The target is a DUF3368 domain-containing protein from Methanosarcinales.

Target sequence: MIISDSSTLILLTKSDLIEKFLSNLTLTIPETVYDETVRKGIENGKLDAYLIEKIVRDGKIQVKQSKTDSLKKIQGFFNIHCGESDAIALCMDYNAEYLLCDDKKAINTCRVLGIRFVTAIDILLAMSIKGTISNDEANTALDHLDEFGWYNIELIRKIRGEIND

Starting nanobody, numbered sequentially along the chain: QVQLQESGGGLVQAGGSLRLSCAASGSLRLISEEGWYRQAPGKEREFVAAIIYNGETDYADSVKGRFTISRDNAKNTVYLQMNSLKPEDTAVYYCAVRRLLFPPREYWGQGTQVTVSS

Structure prediction before any mutation:
């Protein structure tokens, strides 16, 4: 099972990677992530929210709830947002293979708890290396991640060098 | 494949310092994160420190202010400077490397013993 929080789900959608990424796999999100990315996004007229809603209806993204005990433990020990707490708790409940996560505090929580994590940039580079996307598509996706993400400029430069190498 | 070789472990008195090294070889392209973990006898392996490829670092609360992770890209070597060592720092210390692959690939060294005497 592969789980995502809001941060990576939104970044993959804004960078146009989400549909190709999901071509051969299913993603799971907690209800709080669905509320943050779809319901609130639609209320605010966000185009990415309509795409995510369609992907959920098509069955490529499943919505689940975490157990109350797991969520309380995560929130009691870590200072992270509700959506990230819920995604981490869901990883513990289902023994997830990976958590898709770009939030810095949530990534540190993953390290402490021994949860394997994957970022939007990890996914971009993997798709570029496998040839799932062209170098032009990878560079365009990186431009979107730079625009919509809070990535360090040295990181963007390093990743662009890896894509074009 | 990535091969990792730790060095610099040993016996040290409380309050002392050690510097661990992790030399990496093999397929070193696309390393996203390098880190140190430790395992005391009878305990689970725990996170110590990480450095990502943009130079950002992160530490377990138990070592903040005492340990510093750094990287020498020319030597493909990651260091852990351990100051103000305590008996509870006694453990086998493992170097770990994460490559940018999906699914992610993680590589581990053999470990180096650190023993802090009172």
């Amino acid at each position: 099972m592969i789980i995502s929080d809001s941060s990576t789900l939104i970044l993959l959608t804004k960078s146009d990677l989400i549909e190709k990424f999901l071509s051969n796999l299913t993603l799971t999100i907690p209800e709080t992530v669905y509320d943050e990315t779809v319901r609130k996004g639609i209320e605010n007229g966000k185009l990415d929210a309509y795409l995510i809603e369609k992907i959920v209806r098509d069955g490529k993204i499943q919505v689940k709830q975490s157990k109350t005990d797991s969520l309380k433990k995560i929130q009691g020990f870590f200072n992270i947002h509700c959506g990230e707490s819920d995604a981490i708790a869901l990883c513990m409940d289902y023994n997830a293979e990976y958590l898709l996560c770009d939030d810095k505090k949530a990534i540190n929580t993953c390290r402490v708890l021994g949860i394997r994590f994957v970022t939007a940039i990890d996914i971009l580079l993997a798709m570029s290396i496998k040839g799932t996307i062209s170098n032009d598509e990878a560079n365009t996706a990186l431009d979107h991640l730079d625009e919509f993400g809070w990535y360090n400029i040295e990181l963007i430069r390093k990743i662009r060098g890896e894509i074009n190498d | 494949q990535v091969q990792l070789q730790e060095s610099g472990g040993g016996l040290v008195q409380a309050g002392g310092s050690l510097r661990l090294s992790c030399a990496a070889s093999g397929s070193l392209r696309l390393i996203s994160e390098e880190g140190w973990y430790r395992q005391a006898p009878g305990k689970e392996r725990e996170f110590v420190a990480a450095i990502i490829y943009n130079g950002e670092t992160d530490y377990a609360d138990s070592v903040k202010g005492r340990f510093t992770i750094s990287r020498d890209n020319a030597k493909n070597t990651v260091y852990l400077q351990m100051n103000s060592l305590k008996p509870e720092d006694t453990a086998v210390y493992y170097c770990a490397v994460r490559r940018l692959l999906f699914p992610p690939r993680e590589y581990w060294g053999q470990g180096t013993q650190v023993t802090v005497s009172s």

All structures and effects on binding described here were computed, not measured.

## Round 1: E33Y

The predicted effect of E33Y in CDR1 was strongly negative. Glu33 had formed a salt bridge with target Arg111, and with tyrosine there the binder could not be placed reliably. Trading a complementary charge for a bulky, neutral ring was the likely cause.

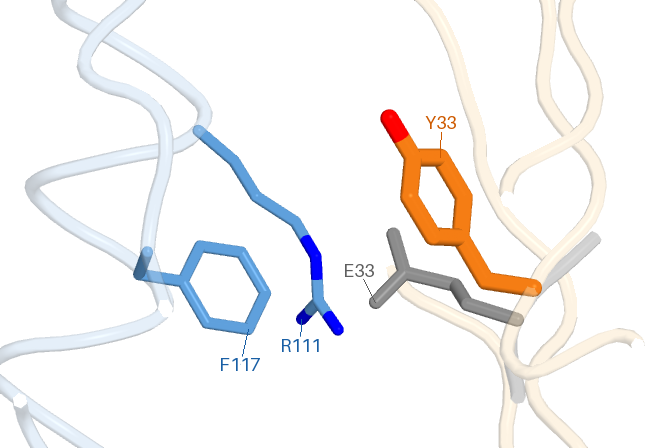
E33Y near target Arg111 and Phe117, with the old side chain gray, the new one orange and target residues blue. Here and below, any dashes link polar atoms that lie close in one sampled model; the text counts only contacts that most of the models share.

## Round 2: N54F/L100Y/P104Q

N54F/L100Y/P104Q had a negative predicted effect. Asn54 in CDR2 and Leu100 in CDR3 had only grazed the target, whereas CDR3's Pro104 had rested against target Tyr98 and Val118 and made a backbone hydrogen bond to Arg116. The variant's binding position was uncertain, and no single substitution could be blamed.

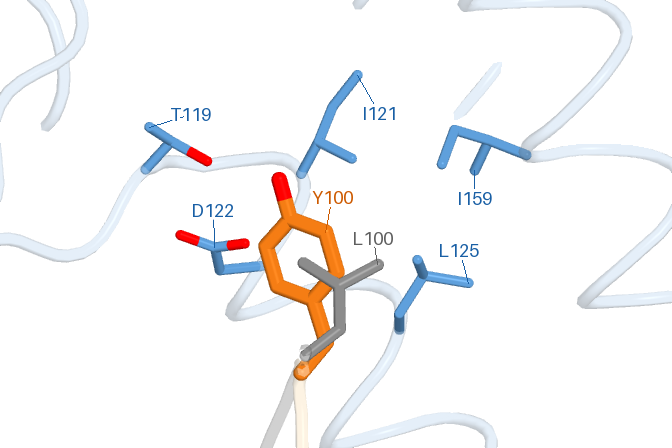
L100Y, overlaid on the earlier design's pose, near target Asp122, Leu125 and Ile159.

## Round 3: D58N

D58N in CDR2 was predicted to be neutral and was not kept. Asparagine preserved the contact with target Asn108 but gave up the salt bridge to Arg111, and binder Arg29 lost its pairing with target Asp165. The charge at position 58 seemed dispensable, perhaps because binder Glu33 also engaged Arg111.

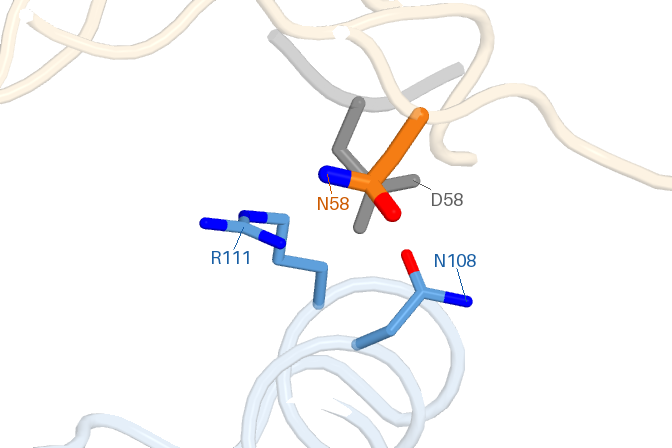
D58N beside target Asn108 and Arg111.

## Round 4: N54D

With N54D the predicted effect was positive, and this variant became the working design. Asparagine had only brushed target Asn152, while aspartate settled against it. A negative charge may also have suited the vicinity of target Lys104, although no new salt bridge appeared.

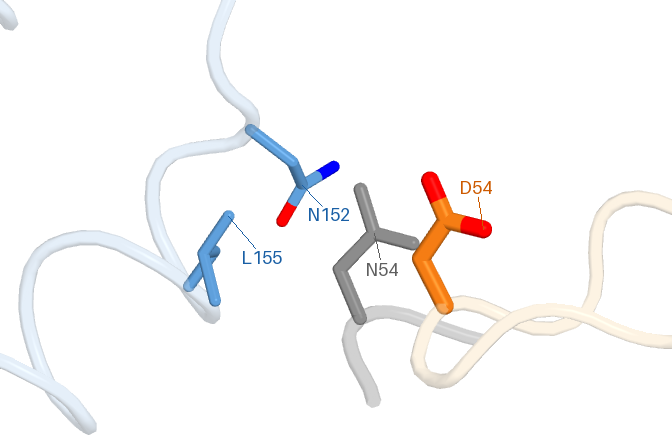
N54D beside target Asn152 and Leu155.

## Round 5: P104E

P104E produced a large negative predicted effect, and the complex could no longer be modelled with confidence. Proline had probably both stiffened CDR3 and supplied a nonpolar surface for target Tyr98 and Val118. Flexible, polar glutamate, like the glutamine in round 2, was poorly equipped for either role.

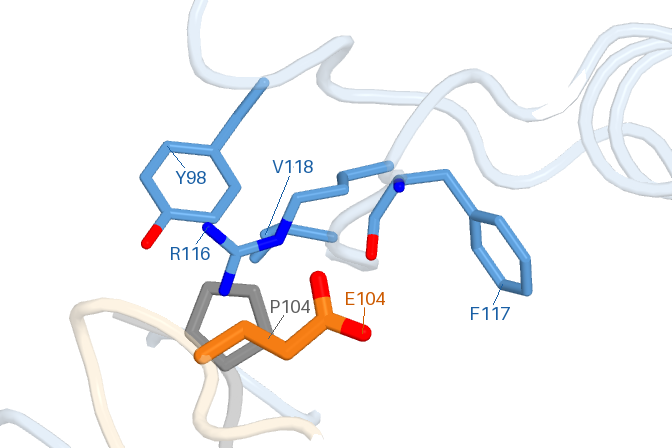
P104E near target Tyr98, Arg116 and Val118.

## Round 6: D58N/L100P

For D58N/L100P the predicted effect was positive, and both substitutions entered the working design. Asn58 again stayed against target Asn108 without bridging to Arg111. Leu100 had loosely skimmed several target residues, whereas proline sat firmly on Leu125. Since D58N alone had been neutral, proline probably supplied the gain, perhaps by steadying the loop against that hydrophobic side chain.

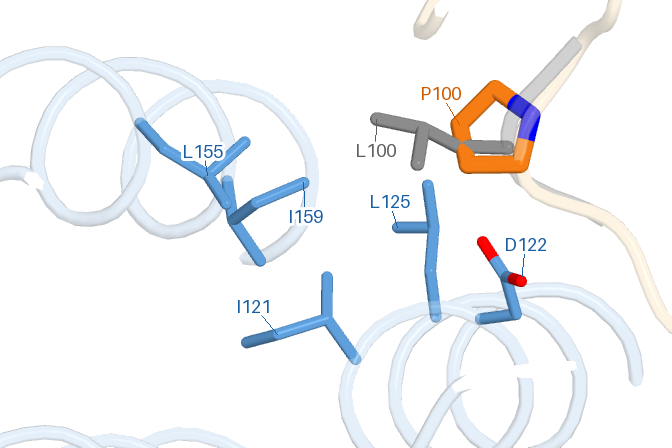
L100P near target Asp122, Leu125 and Ile159.

## Round 7: L101G

The predicted effect of L101G in CDR3 was positive, so it was carried forward. Leucine had made only glancing contact with target Asp122, Ala126 and Ile129, while glycine formed a backbone hydrogen bond to Asp122. Removing the side chain plausibly let the main chain approach more closely or turn more freely.

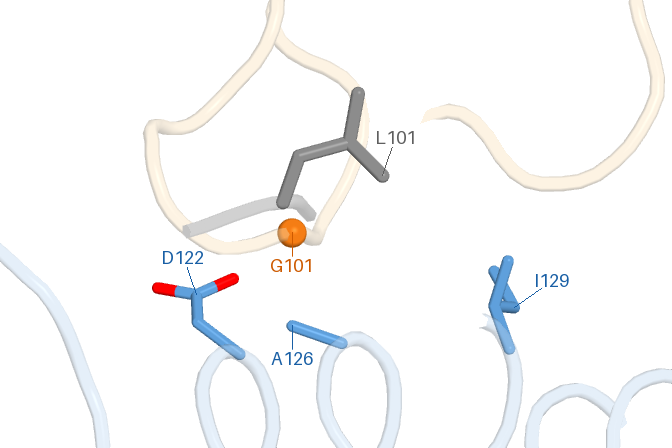
L101G near target Asp122, Ala126 and Ile129.

## Round 8: L30I/I31Y/D54E

L30I/I31Y/D54E had a strongly negative predicted effect and was discarded. In CDR1, Ile30 kept leucine's contacts with target Lys158 and Glu162 but lost Ile159, and position 31 had no stable contact before or after. Glu54 added a salt bridge to target Lys104 and a hydrogen bond to the Asn152 backbone. These mostly favorable-looking changes did not explain the outcome.

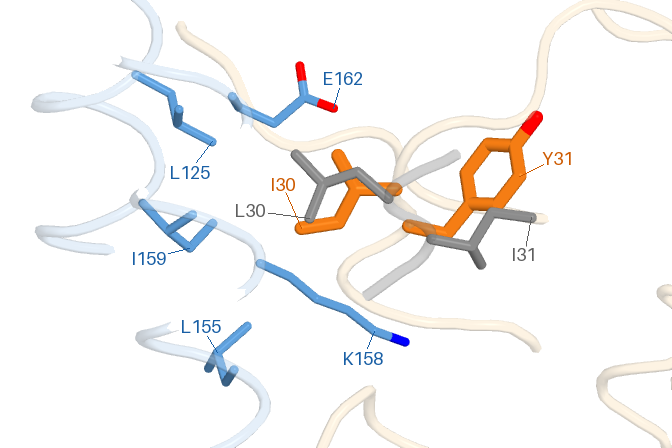
L30I and I31Y near target Lys158, Ile159 and Glu162.

## Round 9: E33D

E33D left predicted binding essentially unchanged, and Glu33 stayed. The shorter aspartate still paired with target Arg111, and binder Asp54 gained a salt bridge to target Lys104. Together with round 1, this suggested that charge mattered more than exact reach at position 33.

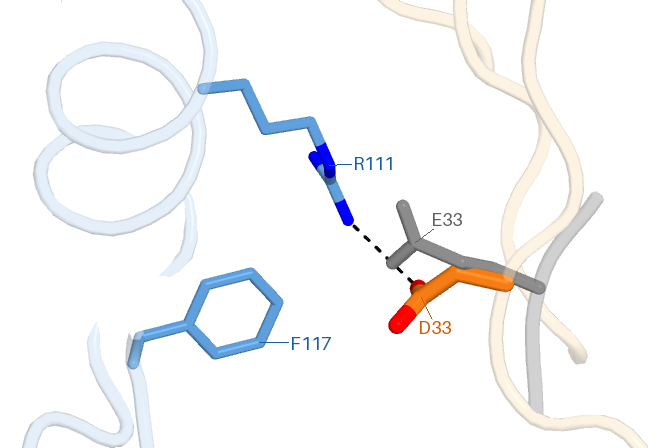
E33D near target Arg111 and Phe117.

## Round 10: P103A

For P103A in CDR3, the predicted effect was sharply negative. Proline had lain against target Tyr98, but alanine only grazed Arg116. Binder Pro104 also lost target Val118, although Phe102 gained Ala126. Proline rings often stack well on aromatic rings, and this one probably held its neighbors in position too.

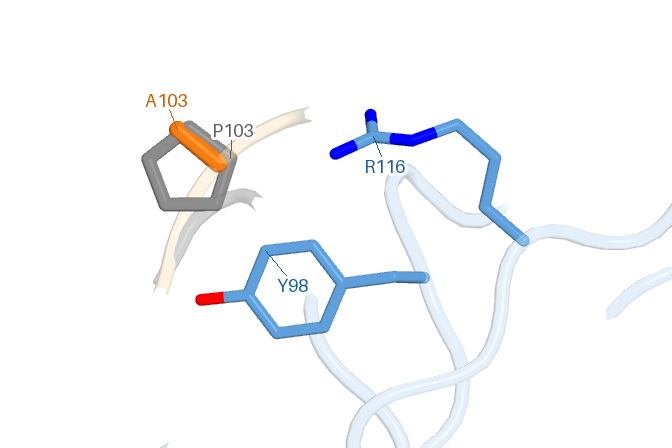
P103A near target Tyr98 and Arg116.

## Round 11: I31Y/I52D/D54E

I31Y/I52D/D54E gave a positive predicted effect and became the working design. In CDR2, Ile52 had just reached target Arg111, whereas Asp52 formed a salt bridge with Lys104. Glu54 bridged to the same lysine, hydrogen-bonded to the target's Asn152 backbone and leaned on Asn152 and Leu155. Tyr31 still had no stable partner.

Elsewhere, binder Phe102 gained a backbone hydrogen bond to target Lys130, while binder Arg29 and Glu106 lost salt bridges and Leu30 lost target Ile159. Round 8 had shared I31Y/D54E, so the opposite outcomes pointed to adding Asp52, keeping Leu30, or both.

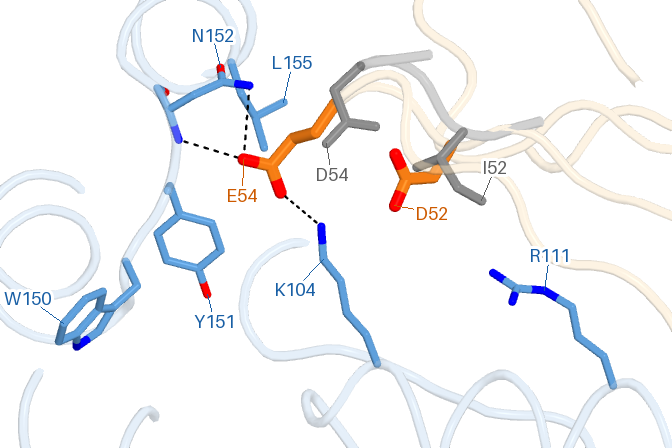
D54E and I52D near target Lys104, Arg111, Asn152 and Leu155.

## Round 12: N58L

The predicted effect of N58L was strongly negative. Leucine kept target Asn108 and added Arg111, and binder Tyr31 acquired contacts. However, binder Glu33 and Ala50 no longer nestled against Arg111, and Glu54 lost its hydrogen bond to target Asn152. A hydrophobic side chain seemed to disturb a polar site that had accepted aspartate and asparagine.

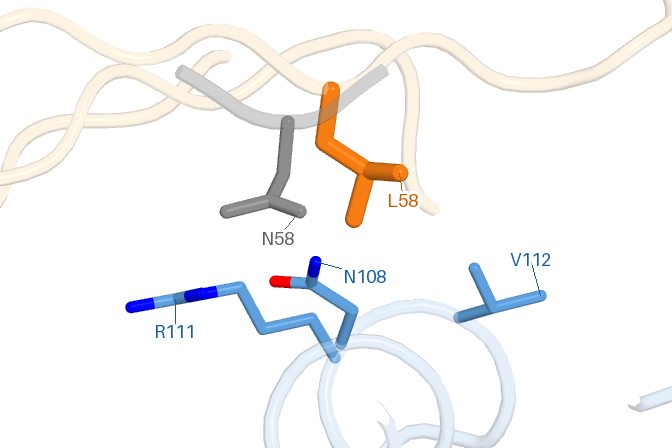
N58L beside target Asn108, Arg111 and Val112.

## Round 13: E54D/F102E

E54D/F102E also had a large negative predicted effect. Asp54 kept the salt bridge to target Lys104 but lost Asn152 and Leu155. In CDR3, Phe102 had filled a hydrophobic patch of target Ile2, Phe21, Leu25, Tyr98 and Val118. Glutamate lost Ile2 and Leu25, though it touched Ile123, hydrogen-bonded to Tyr98 and paired with Lys130. Burying a charge there was plausibly costly, but the two substitutions were not separated.

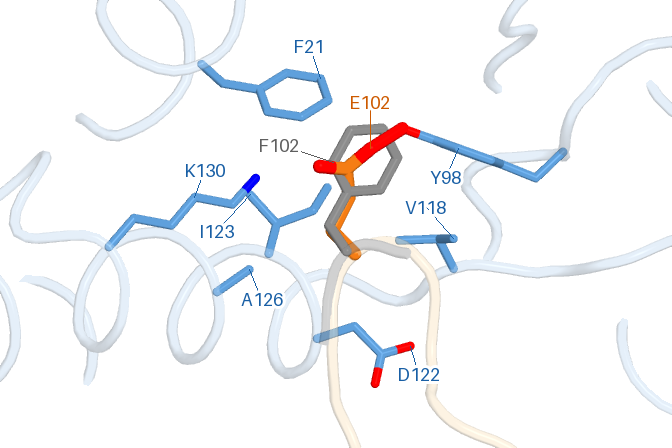
F102E near target Phe21, Tyr98, Val118 and Lys130.

## Round 14: L30Y

L30Y was negative in its predicted effect. Leucine had touched target Lys158 and Glu162, while tyrosine retained only Lys158. Binder Glu54 and Glu56 also lost some target contacts, suggesting that the larger ring shifted the fit as far away as CDR2.

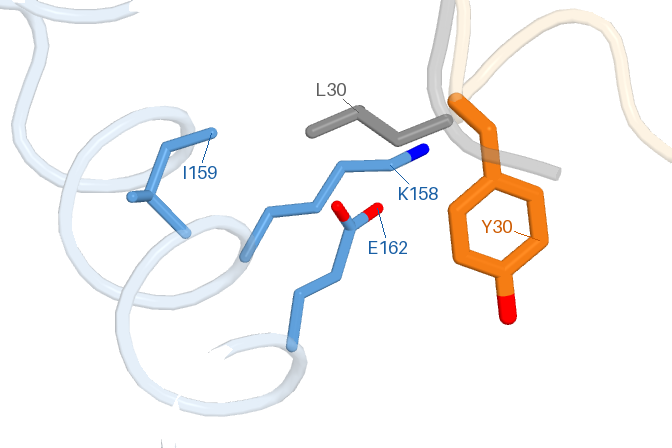
L30Y near target Lys158, Ile159 and Glu162.

## Round 15: E56I

E56I in CDR2 made no appreciable predicted difference and was not adopted. Isoleucine still lay along target Lys104 but could not form glutamate's salt bridge. With binder Asp52 and Glu54 already serving that lysine, another acid was probably redundant.

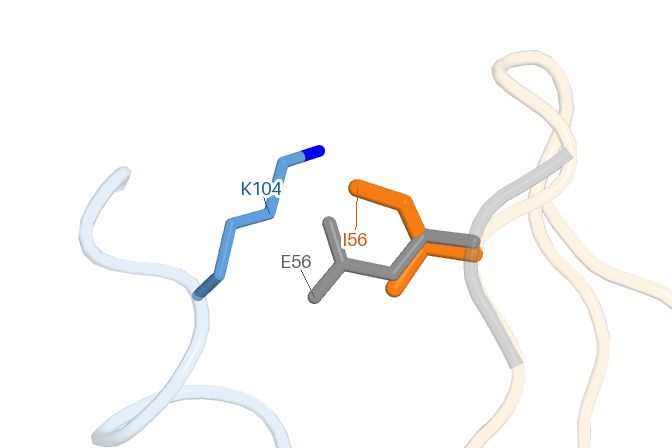
E56I beside target Lys104.

## The resulting design

The best design came from round 11 and differed from the start by I31Y/I52D/N54E/D58N/L100P/L101G. Its interface was modelled confidently, and its predicted binding was far better than the starting nanobody's.

Final sequence: QVQLQESGGGLVQAGGSLRLSCAASGSLRLYSEEGWYRQAPGKEREFVAAIDYEGETNYADSVKGRFTISRDNAKNTVYLQMNSLKPEDTAVYYCAVRRPGFPPREYWGQGTQVTVSS

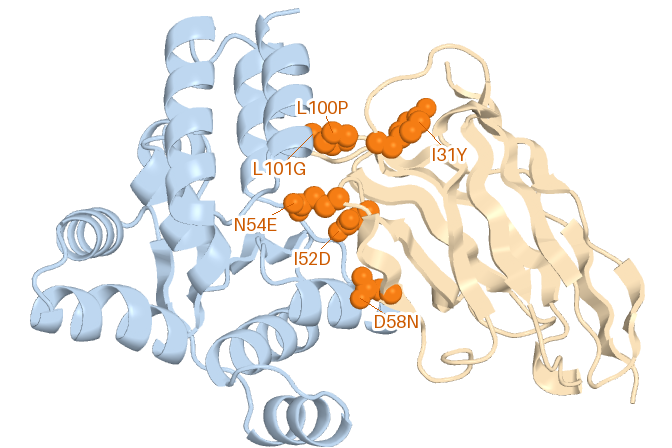
The final complex, with the target pale blue, the binder pale orange and side chains that differ from the start as orange spheres.

Around the target's basic helical face, the predictions favored acids: glutamate or aspartate at binder position 33 for Arg111, and Asp52 with Glu54 for Lys104. Position 58 suited a small polar side chain, while position 56 could spare its charge. Leucine was the preferred residue at position 30, beside target Lys158 and Glu162.

In CDR3, they favored shape and nonpolar contact: Pro100 on target Leu125, Gly101 bringing its backbone to Asp122, Phe102 in the hydrophobic patch, and Pro103 and Pro104 against target Tyr98 and Val118. Binder Arg98, never varied, kept its salt bridge to target Asp122.

The predictions argued against tyrosine at binder positions 30 and 33, leucine at 58, replacing either Pro103 or Pro104 and, less certainly, a charge at 102. Extra contacts or salt bridges did not by themselves ensure better predicted binding.